Designing a nanobody against an Acidithiobacillus caldus oxidoreductase

The target is an oxidoreductase of the short-chain dehydrogenase/reductase family from Acidithiobacillus caldus.

Target sequence: MNTDFWRGKRCWLVGASSGIGAACARALADAGARVAISARDQAALDALLAELPQGTAEASSAHLAVAVDVRSDTAVASAWERVHGVWGGVDLLLYLAGNYLPARSWDLDVGRAQDILDINYLGALRAVSCVLPGFLAAGAGHIALTSSVAGLRGLPKSLYYGPSKAALTHLAEILRLDLESRGVRIQVIHPGFVATPLTAQNDFAMPHLLQPEEAAQLLLRGLERKAFEVHFPKAFTRRFHWLRCLPYSWYFPLIRRATGL

Starting nanobody, numbered sequentially rather than by an antibody scheme: QVQLVESGGGLVQAGGTLKLSCAASGSSLRFDIRAWYRQAPGKQRELVASITKRGGTNYADSVKGRFTISKDNAENTLYLRMNSLKPEDTAVYYCKASDFDGDDATFYWGQGTQVTVSS

Predicted structure:
């Protein structure tokens, strides 16, 4: 990672108590950034905070642990007020929170769909609504939204997850169009498979599975670059760009064959 | 052409100690992340331990406090010291090296070394 890029940056990580989020927090702190880590479980955040490097300069509030339930407008606003109250603002919002429940269409539960969309999509929108006024006033800021390759086109067993991540990708495109000229950087992140408690539920093959530390490095290295899309590992994710372009008559037979349907 | 070669595997009694080595050859590359994985018969390959370029370590819960990952950058060698070995640690152990170029990665794998822990 480029330490000159990250040194002194104030980063708010939403979804940072485990998996990719926790690995990002460690990597950012190691690179000299200040991190505010947020998730539902305050005890998990406190444990992670204790592990973070303290070698950043004199900043007595170098890292923050701020619990939040992203399903609540008032909780997200309150978490932001705590971060803003200590740091005066942030340079990066990295939205990593997400929930995943593999499901087939014959097991459809609309309540589950609402809950996942509320976390994966609306939670991101709530966090963006908090940071955006300050970014616009400063003419500077960086928003990174964690989508998925599963959001690029329909895949089996992503009944709730895929649509929620597709919504994030679409949101990121709109934000880029509106905010590019206002000095606010927008990136969308399309990871492949990462070994986390969420993917441990899967009963299917996960090609090119990354460990969280590898995924965090590739993600954050992608955030150092100007490209709108951050996707990794490229040996796996590159094929999804081709899949996005296929006519449906080619797409469905190909996906049935590739996934064993 | 980077090659990773594991050594130090073998048969050991429960409670014993082994030290695995993974030598990298064919390049003077400094890897960004190095790791040990294992695969028991009939199971999926799992992460055992990893170490970053700056020395940050991570361990699977099943091996915390018993296993130690380390590296020697001068010799381009990765180590795994395994103490208090249990029969469930029986597996083929693989080393992996991750080399990042910008926002892309190349992964290298060794061919593996067998560790067998007898009761």
């Amino acid at each position: 990672m480029n330490t000159d890029f990250w040194r002194g940056k104030r980063c708010w990580l939403v979804g940072a108590s485990s998996g990719i989020g926790a690995a990002c927090a460690r990597a950012l702190a190691d690179a000299g950034a200040r991190v505010a880590i947020s998730a539902r479980d305050q005890a998990a955040l406190d444990a992670l905070l204790a592990e973070l490097p303290q070698g950043t300069a004199e900043a007595s509030s170098a890292h923050l642990a701020v619990a939040v339930d992203v399903r609540s407008d008032t909780a997200v606003a309150s978490a932001w007020e705590r971060v803003h109250g200590v740091w005066g603002g942030v340079d990066l919002l990295l939205y990593l929170a997400g929930n995943y429940l593999p499901a087939r269409s014959w097991d459809l539960d609309v309540g589950r769909a609402q809950d996942i969309l509320d976390i994966n999509y609306l939670g991101a929108l709530r966090a963006v609504s908090c940071v955006l006024p300050g970014f616009l006033a400063a003419g500077a800021g960086h928003i990174a939204l964690t989508s998925s390759v599963a959001g690029l086109r329909g895949l089996p067993k992503s009944l709730y997850y895929g649509p929620s991540k597709a919504a994030l990708t679409h949101l990121a495109e709109i934000l880029r169009l509106d905010l590019e000229s206002r000095g606010v950087r927008i990136q969308v992140i399309h990871p492949g498979f990462v070994a986390t408690p969420l993917t441990a539920q899967n009963d299917f093959a996960m090609p090119h599975l990354l460990q969280p530390e590898e995924a965090a490095q590739l993600l954050l290295r992608g955030l150092e670059r100007k490209a709108f899309e951050v996707h990794f590992p490229k040996a796996f994710t590159r094929r999804f760009h081709w899949l996005r372009c296929l006519p449906y008559s080619w797409y469905f037979p190909l996906i049935r064959r590739a996934t064993g349907l | 052409q980077v090659q990773l070669v594991e050594s130090g595997g073998g048969l050991v009694q429960a409670g014993g100690t082994l030290k695995l080595s993974c030598a990298a050859s064919g390049s003077s590359l400094r890897f960004d992340i190095r790791a040990w994985y294992r695969q028991a018969p009939g199971k999926q390959r799992e992460l055992v331990a990893s170490i970053t370029k700056r020395g940050g370590t991570n361990y699977a819960d099943s091996v915390k406090g018993r296993f130690t990952i380390s590296k020697d950058n001068a010799e381009n060698t990765l180590y795994l010291r395994m103490n208090s070995l249990k029969p469930e640690d029986t597996a083929v152990y693989y080393c992996k090296a991750s080399d990042f170029d910008g926002d892309d990665a190349t992964f290298y794998w060794g061919q593996g070394t067998q560790v067998t822990v007898s009761s």

All structures and outcomes here are computed predictions, and none has been tested by experiment.

Trial 1 makes two replacements in the binder, S50->G in CDR2 and F107->Y in CDR3. The pair is predicted to be damaging. S50 only grazes target Q211 and E213, and glycine makes no lasting contact. Y107 still lies against target L210, as the phenylalanine does, and also reaches P233. Elsewhere, binder D104 gains a salt bridge to target R238, but binder N58 loses its hydrogen bond to target E213 and binder A105 leaves target L218. Either replacement could be responsible. The starting design remains the parent, the best design so far on which the next trial builds.

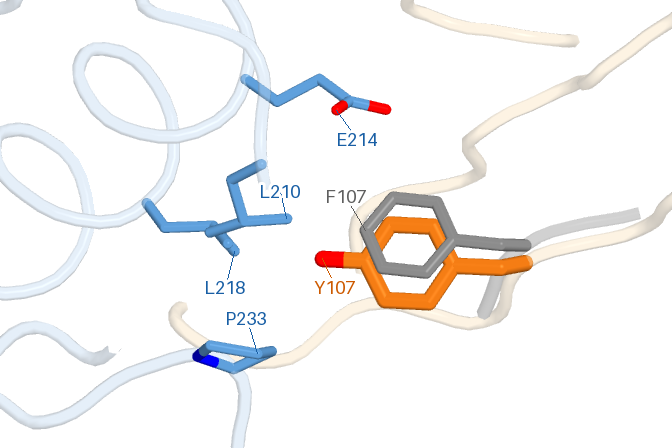
F107->Y near target L210, E214, L218 and P233, with the old side chain in gray, the new one in orange and target residues in blue. Only one of the repeated predictions is pictured each time, with dashes for its possible hydrogen bonds; some don't hold up in repeat predictions, and the text doesn't count them.

Trial 2 places G56->R in CDR2, a replacement that is expected to help. Glycine has no stable contact here, whereas arginine forms a salt bridge with D30 on a target helix and rests against target R26. Binder R54 also gains a hydrogen bond to the backbone of D30. These additions appear to outweigh the cost of bringing two positive charges together. The R56 design becomes the parent.

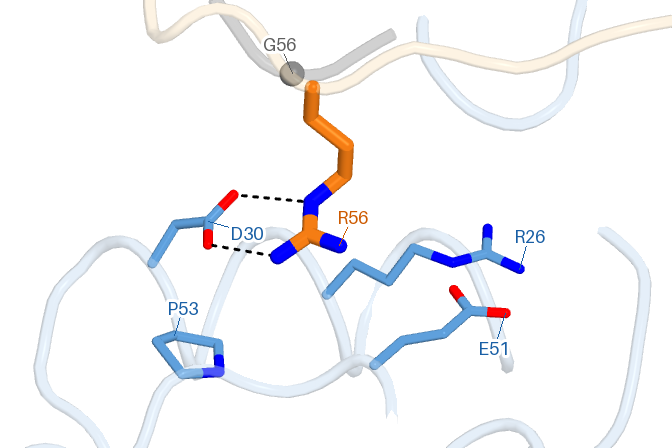
G56->R with target R26, D30, E51 and P53.

In trial 3, F107->Y is made alone and is predicted to hurt. The parent's phenylalanine packs against target L210 and E214, while tyrosine only brushes these residues, L218 and P233. Binder A105 again loses target L218. The added hydroxyl may keep the ring from settling against the leucine, so F107 stays.

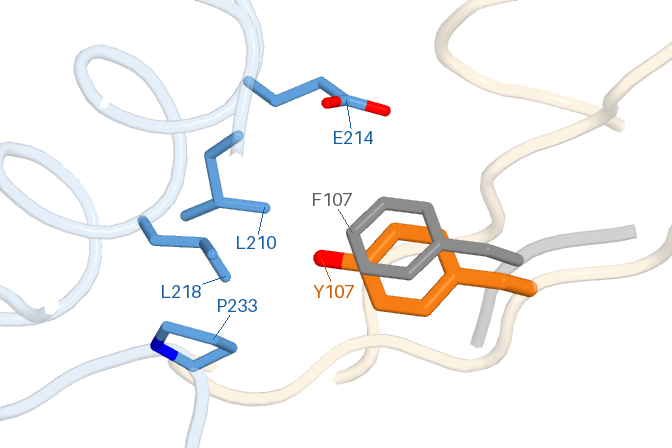
F107->Y with target L210, E214, L218 and P233.

Trial 4 combines D103->R and F107->N, both in CDR3, and is predicted to be severely damaging. In the parent, D103 lies against target R221 and R225 and forms salt bridges with R225 and K234, while F107 covers target L210 and E214. The variant cannot be placed on the target with confidence, so its contacts are unknown. Putting arginine among positive charges and removing an aromatic ring are both plausible causes. Neither replacement is kept.

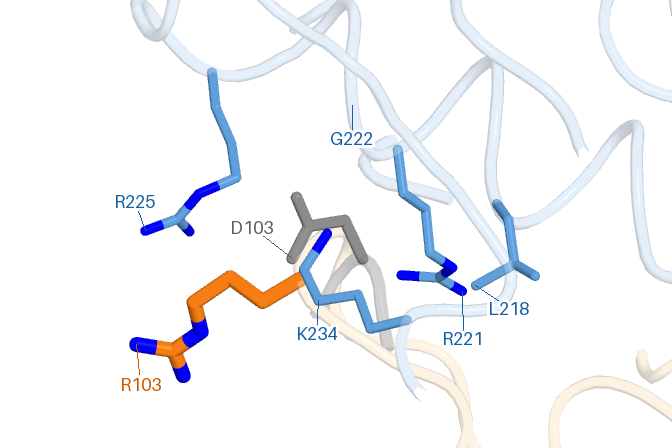
D103->R with target L218, R221, G222, R225 and K234.

Trial 5 introduces F100->W in CDR3, which is expected to hurt badly. Tryptophan touches the same helical target residues as phenylalanine: E214, Q217, L218 and R221. The losses are among its neighbors, with binder S98 giving up a hydrogen bond to target E214 and binder A105 leaving target L218. The larger ring probably fits only by displacing the surrounding loop. The parent keeps F100.

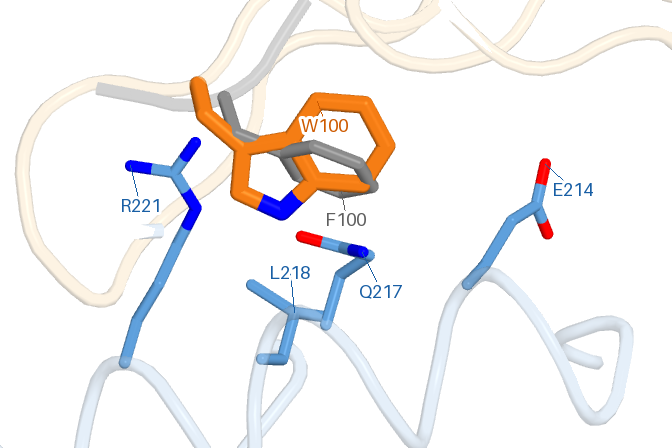
F100->W with target E214, Q217, L218 and R221.

The replacement in trial 6, R54->Y in CDR2, is predicted to be tolerated, with no clear gain or loss. Arginine both packs against target D30 and donates a hydrogen bond to its backbone, and tyrosine retains just the packing. That hydrogen bond, and the positive charge, therefore seem dispensable here. With nothing gained, R54 stays.

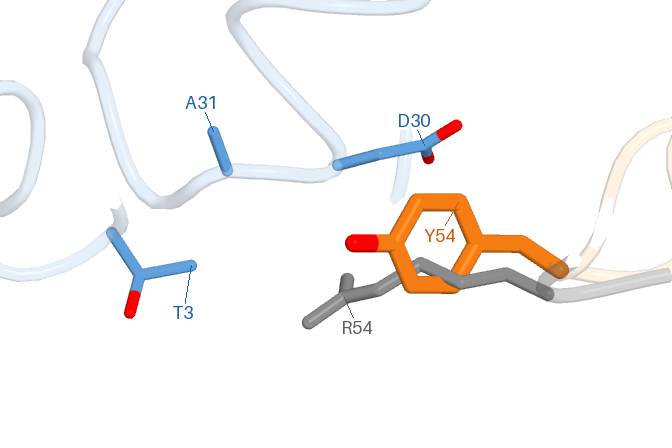
R54->Y with target T3, D30 and A31.

Trial 7 tests R56->T in CDR2, and the prediction is that it hurts. Short, neutral threonine loses both the salt bridge to target D30 and the packing against target R26. Binder R54 takes up a salt bridge with D30, apparently without making good the loss. As with glycine, the likely shortcoming is a lack of reach and charge. R56 is retained.

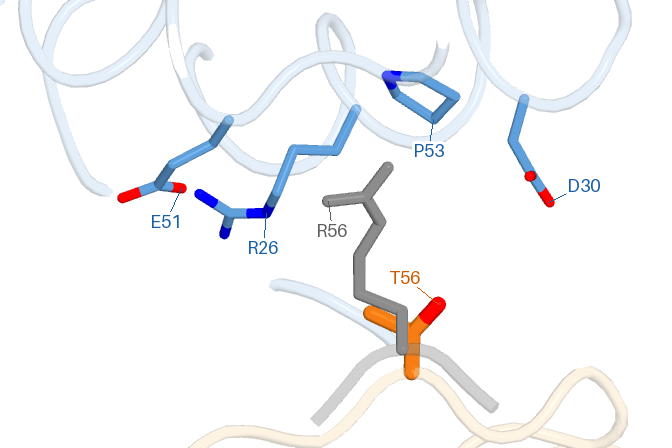
R56->T with target R26, D30, E51 and P53.

Trial 8 pairs R54->W in CDR2 with F100->H in CDR3. Together they are predicted to be very damaging. W54 leaves target D30 for T3, and H100 keeps target L218 and R221 but loses E214 and Q217. Binder D32 and I33 now meet target Q217, and binder K53 comes close to the like-charged target R221. Hydrogen bonds from binder Y37 to target Q211 and from binder S98 to target E214 disappear. The interface seems to shift as a whole, though neither replacement can be singled out. Both are discarded.

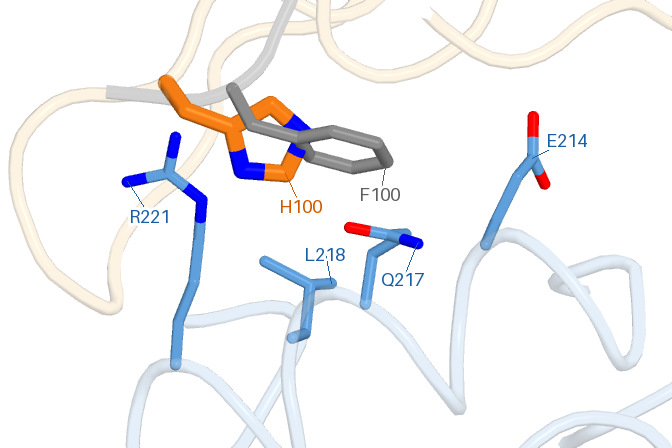
F100->H with target E214, Q217, L218 and R221.

For trial 9, N58->H in CDR2 is predicted to be tolerated, leaving the design about level with the parent. Asparagine sits against target E213, which histidine touches only lightly. Weakening this contact costs little, suggesting that it is a minor part of the interface. The parent is unchanged.

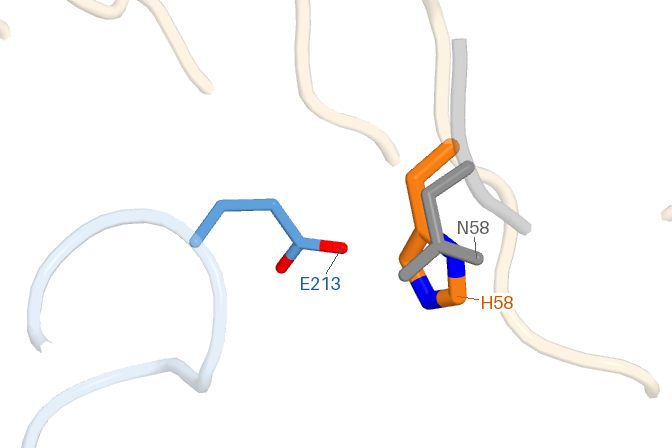
N58->H with target E213.

Trial 10 makes F107->N by itself, and it is expected to hurt. The small polar side chain gives up the ring's packing on target L210 and E214. CDR3 finds other partners, with binder D101 pairing with target R225 and binder D103 reaching target V230 and the backbone of H231. Meanwhile, binder Y37 loses target Q211 and binder S98 loses its hydrogen bond to target E214. F107 seems to hold this region in register, and it is kept. The milder outcome than in trial 4 suggests that D103->R adds damage of its own there.

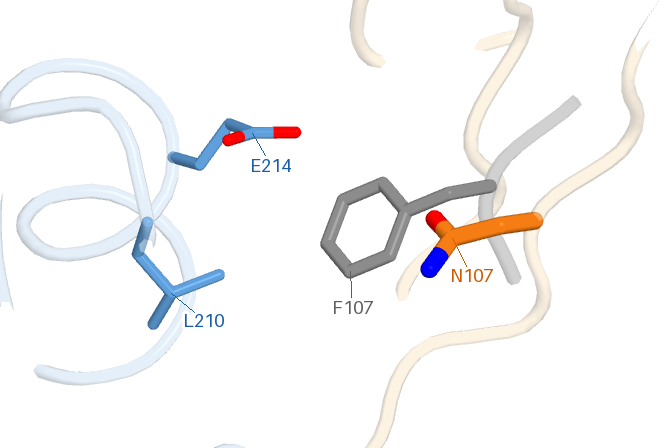
F107->N with target L210 and E214.

In trial 11, D103->S in CDR3 is predicted to be damaging. Aspartate's salt bridges to target R225 and K234, and its packing on R221 and R225, give way to a hydrogen bond with K234. Binder Y37 also stops packing against target Q211. A neutral hydroxyl appears to be a poor substitute for a carboxylate in such a positive patch, and D103 stays.

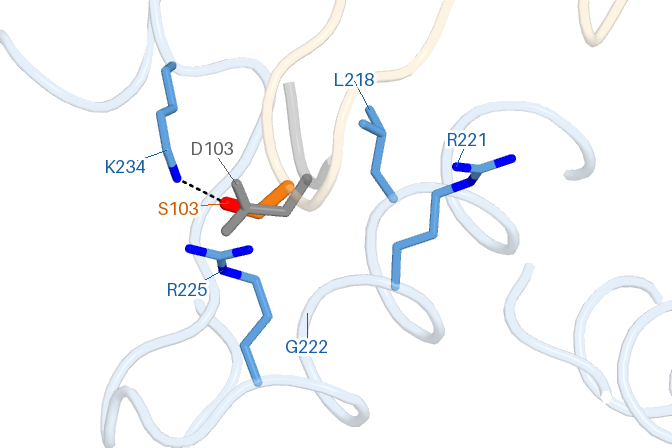
D103->S with target L218, R221, G222, R225 and K234.

Trial 12 brings together D32->E in CDR1 and D104->R in CDR3, a combination predicted to be advantageous. E32 preserves the salt bridge to target R221. R104 lies against target K234, as the aspartate does, but places a positive charge near target R238. These contacts do not readily explain the gain, and it cannot be assigned to either replacement. Both enter the new parent.

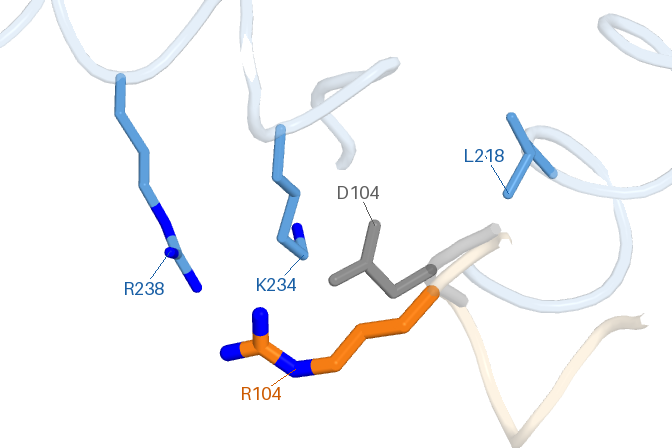
D104->R with target L218, K234 and R238.

Trial 13 makes S50->L in CDR2 and is expected to help. Where serine scarcely reaches target Q211 and E213, leucine packs against both. Although these target residues are polar, their side chains include methylene groups on which a hydrophobic residue can rest. Leucine probably fills space that serine leaves open. L50 is carried forward into the parent.

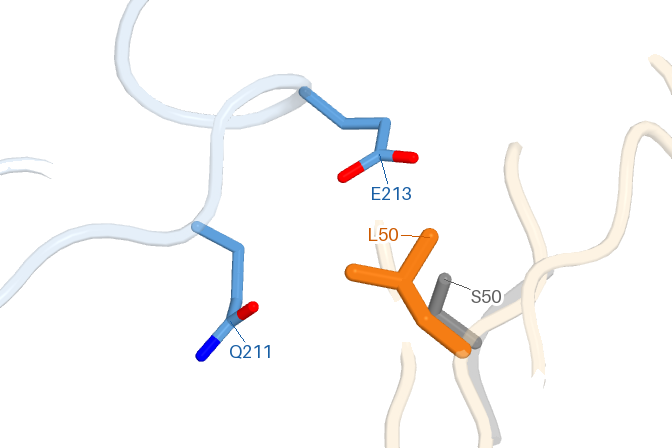
S50->L with target Q211 and E213.

Trial 14 applies D103->S to this newer parent, where it is again predicted to hurt. The salt bridges to target R225 and K234 are lost, and serine makes only glancing contact with them and with L218, R221 and G222. A similar result in two backgrounds strengthens the case for a negative charge here. D103 is retained.

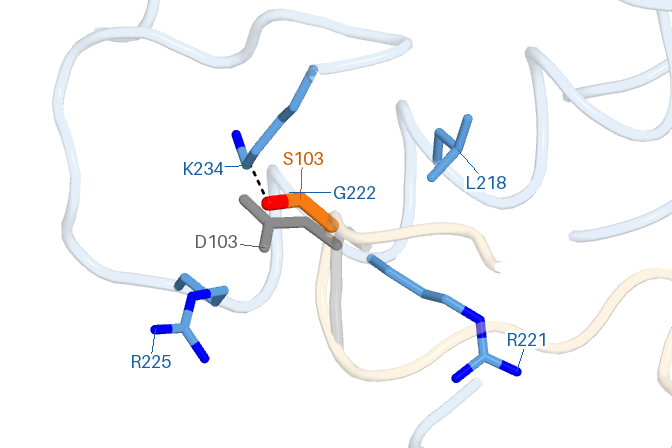
D103->S with target L218, R221, G222, R225 and K234.

Trial 15 introduces I33->Y in CDR1, with a predicted effect that is strongly damaging. Isoleucine packs against target E213 and E214. Tyrosine keeps both, adds Q217 and hydrogen bonds to the backbone of E213, while binder R54 loses its hydrogen bond to the backbone of target D30. That loss is an unlikely explanation by itself, given trial 6. The bulky ring may strain the fit against the helix, but the contacts leave the cause uncertain. I33 stays.

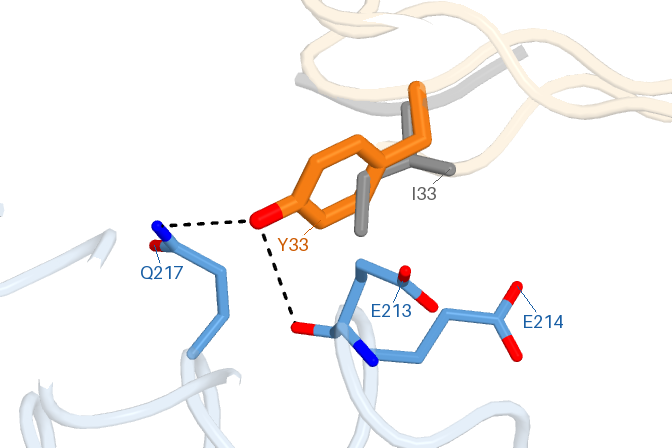
I33->Y with target E213, E214 and Q217.

In trial 16, R104->H in CDR3 is predicted to be tolerated, with little difference either way. Histidine keeps the packing on target K234 and removes the close approach of like charges at target R238. Arginine thus does not seem specifically required, and relieving that repulsion brings no evident benefit. The parent keeps R104.

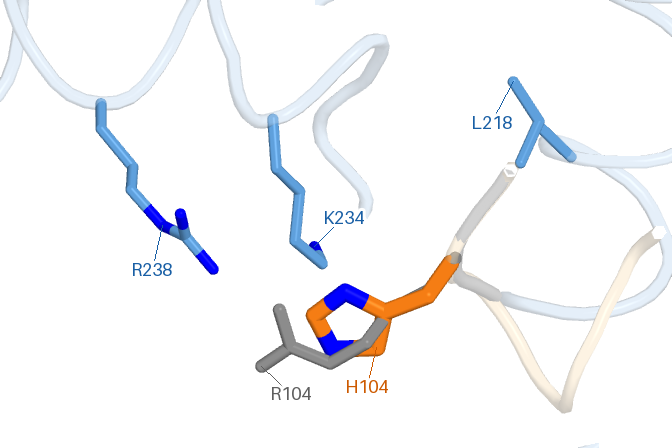
R104->H with target L218, K234 and R238.

The best design overall is the one from trial 13, carrying D32->E, S50->L, G56->R and D104->R. It is predicted to bind far better than the starting nanobody, and its interface is modelled with confidence. In this model, binder E32 also packs against target Q217, and binder R56 also hydrogen bonds to the backbone of target E51.

Final sequence: QVQLVESGGGLVQAGGTLKLSCAASGSSLRFEIRAWYRQAPGKQRELVALITKRGRTNYADSVKGRFTISKDNAENTLYLRMNSLKPEDTAVYYCKASDFDGDRATFYWGQGTQVTVSS

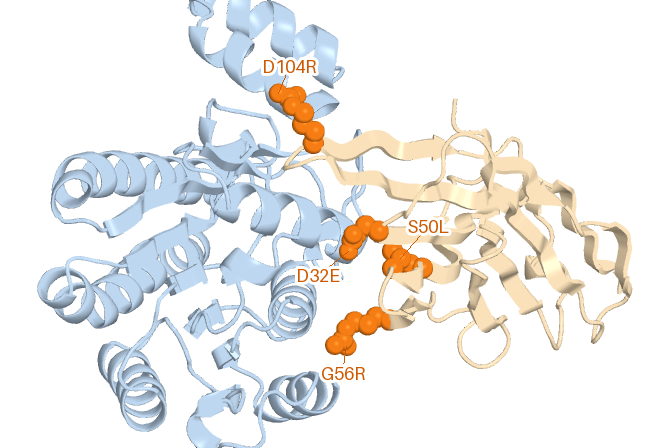
The final complex, with the target in pale blue, the binder in pale orange and the side chains that differ from the start as orange spheres.

The predictions favor a binder that covers the target surface from L210 to R221 with hydrophobic side chains of the appropriate size. That means phenylalanine at binder position 100 against target E214, Q217, L218 and R221, phenylalanine at 107 against L210 and E214, isoleucine at 33 against E213 and E214, and leucine at 50 against Q211 and E213. Polar support, not tested directly, comes from binder Y37 at target Q211 and binder K96 and S98 at target E214.

Around this core, the predictions favor complementary charges: aspartate at binder position 103 for target R225 and K234, and arginine at 56 for target D30. An acidic residue at 32 pairs with target R221 in both the starting and final designs. Binder positions 54, 58 and 104 are more permissive, accepting tyrosine, histidine and histidine respectively. The changes to avoid are bulkier rings at 33 and 100, tyrosine or asparagine at 107, loss of the acid at 103 and a short neutral residue at 56. On this target, a side chain that touches more residues does not necessarily give a better predicted fit.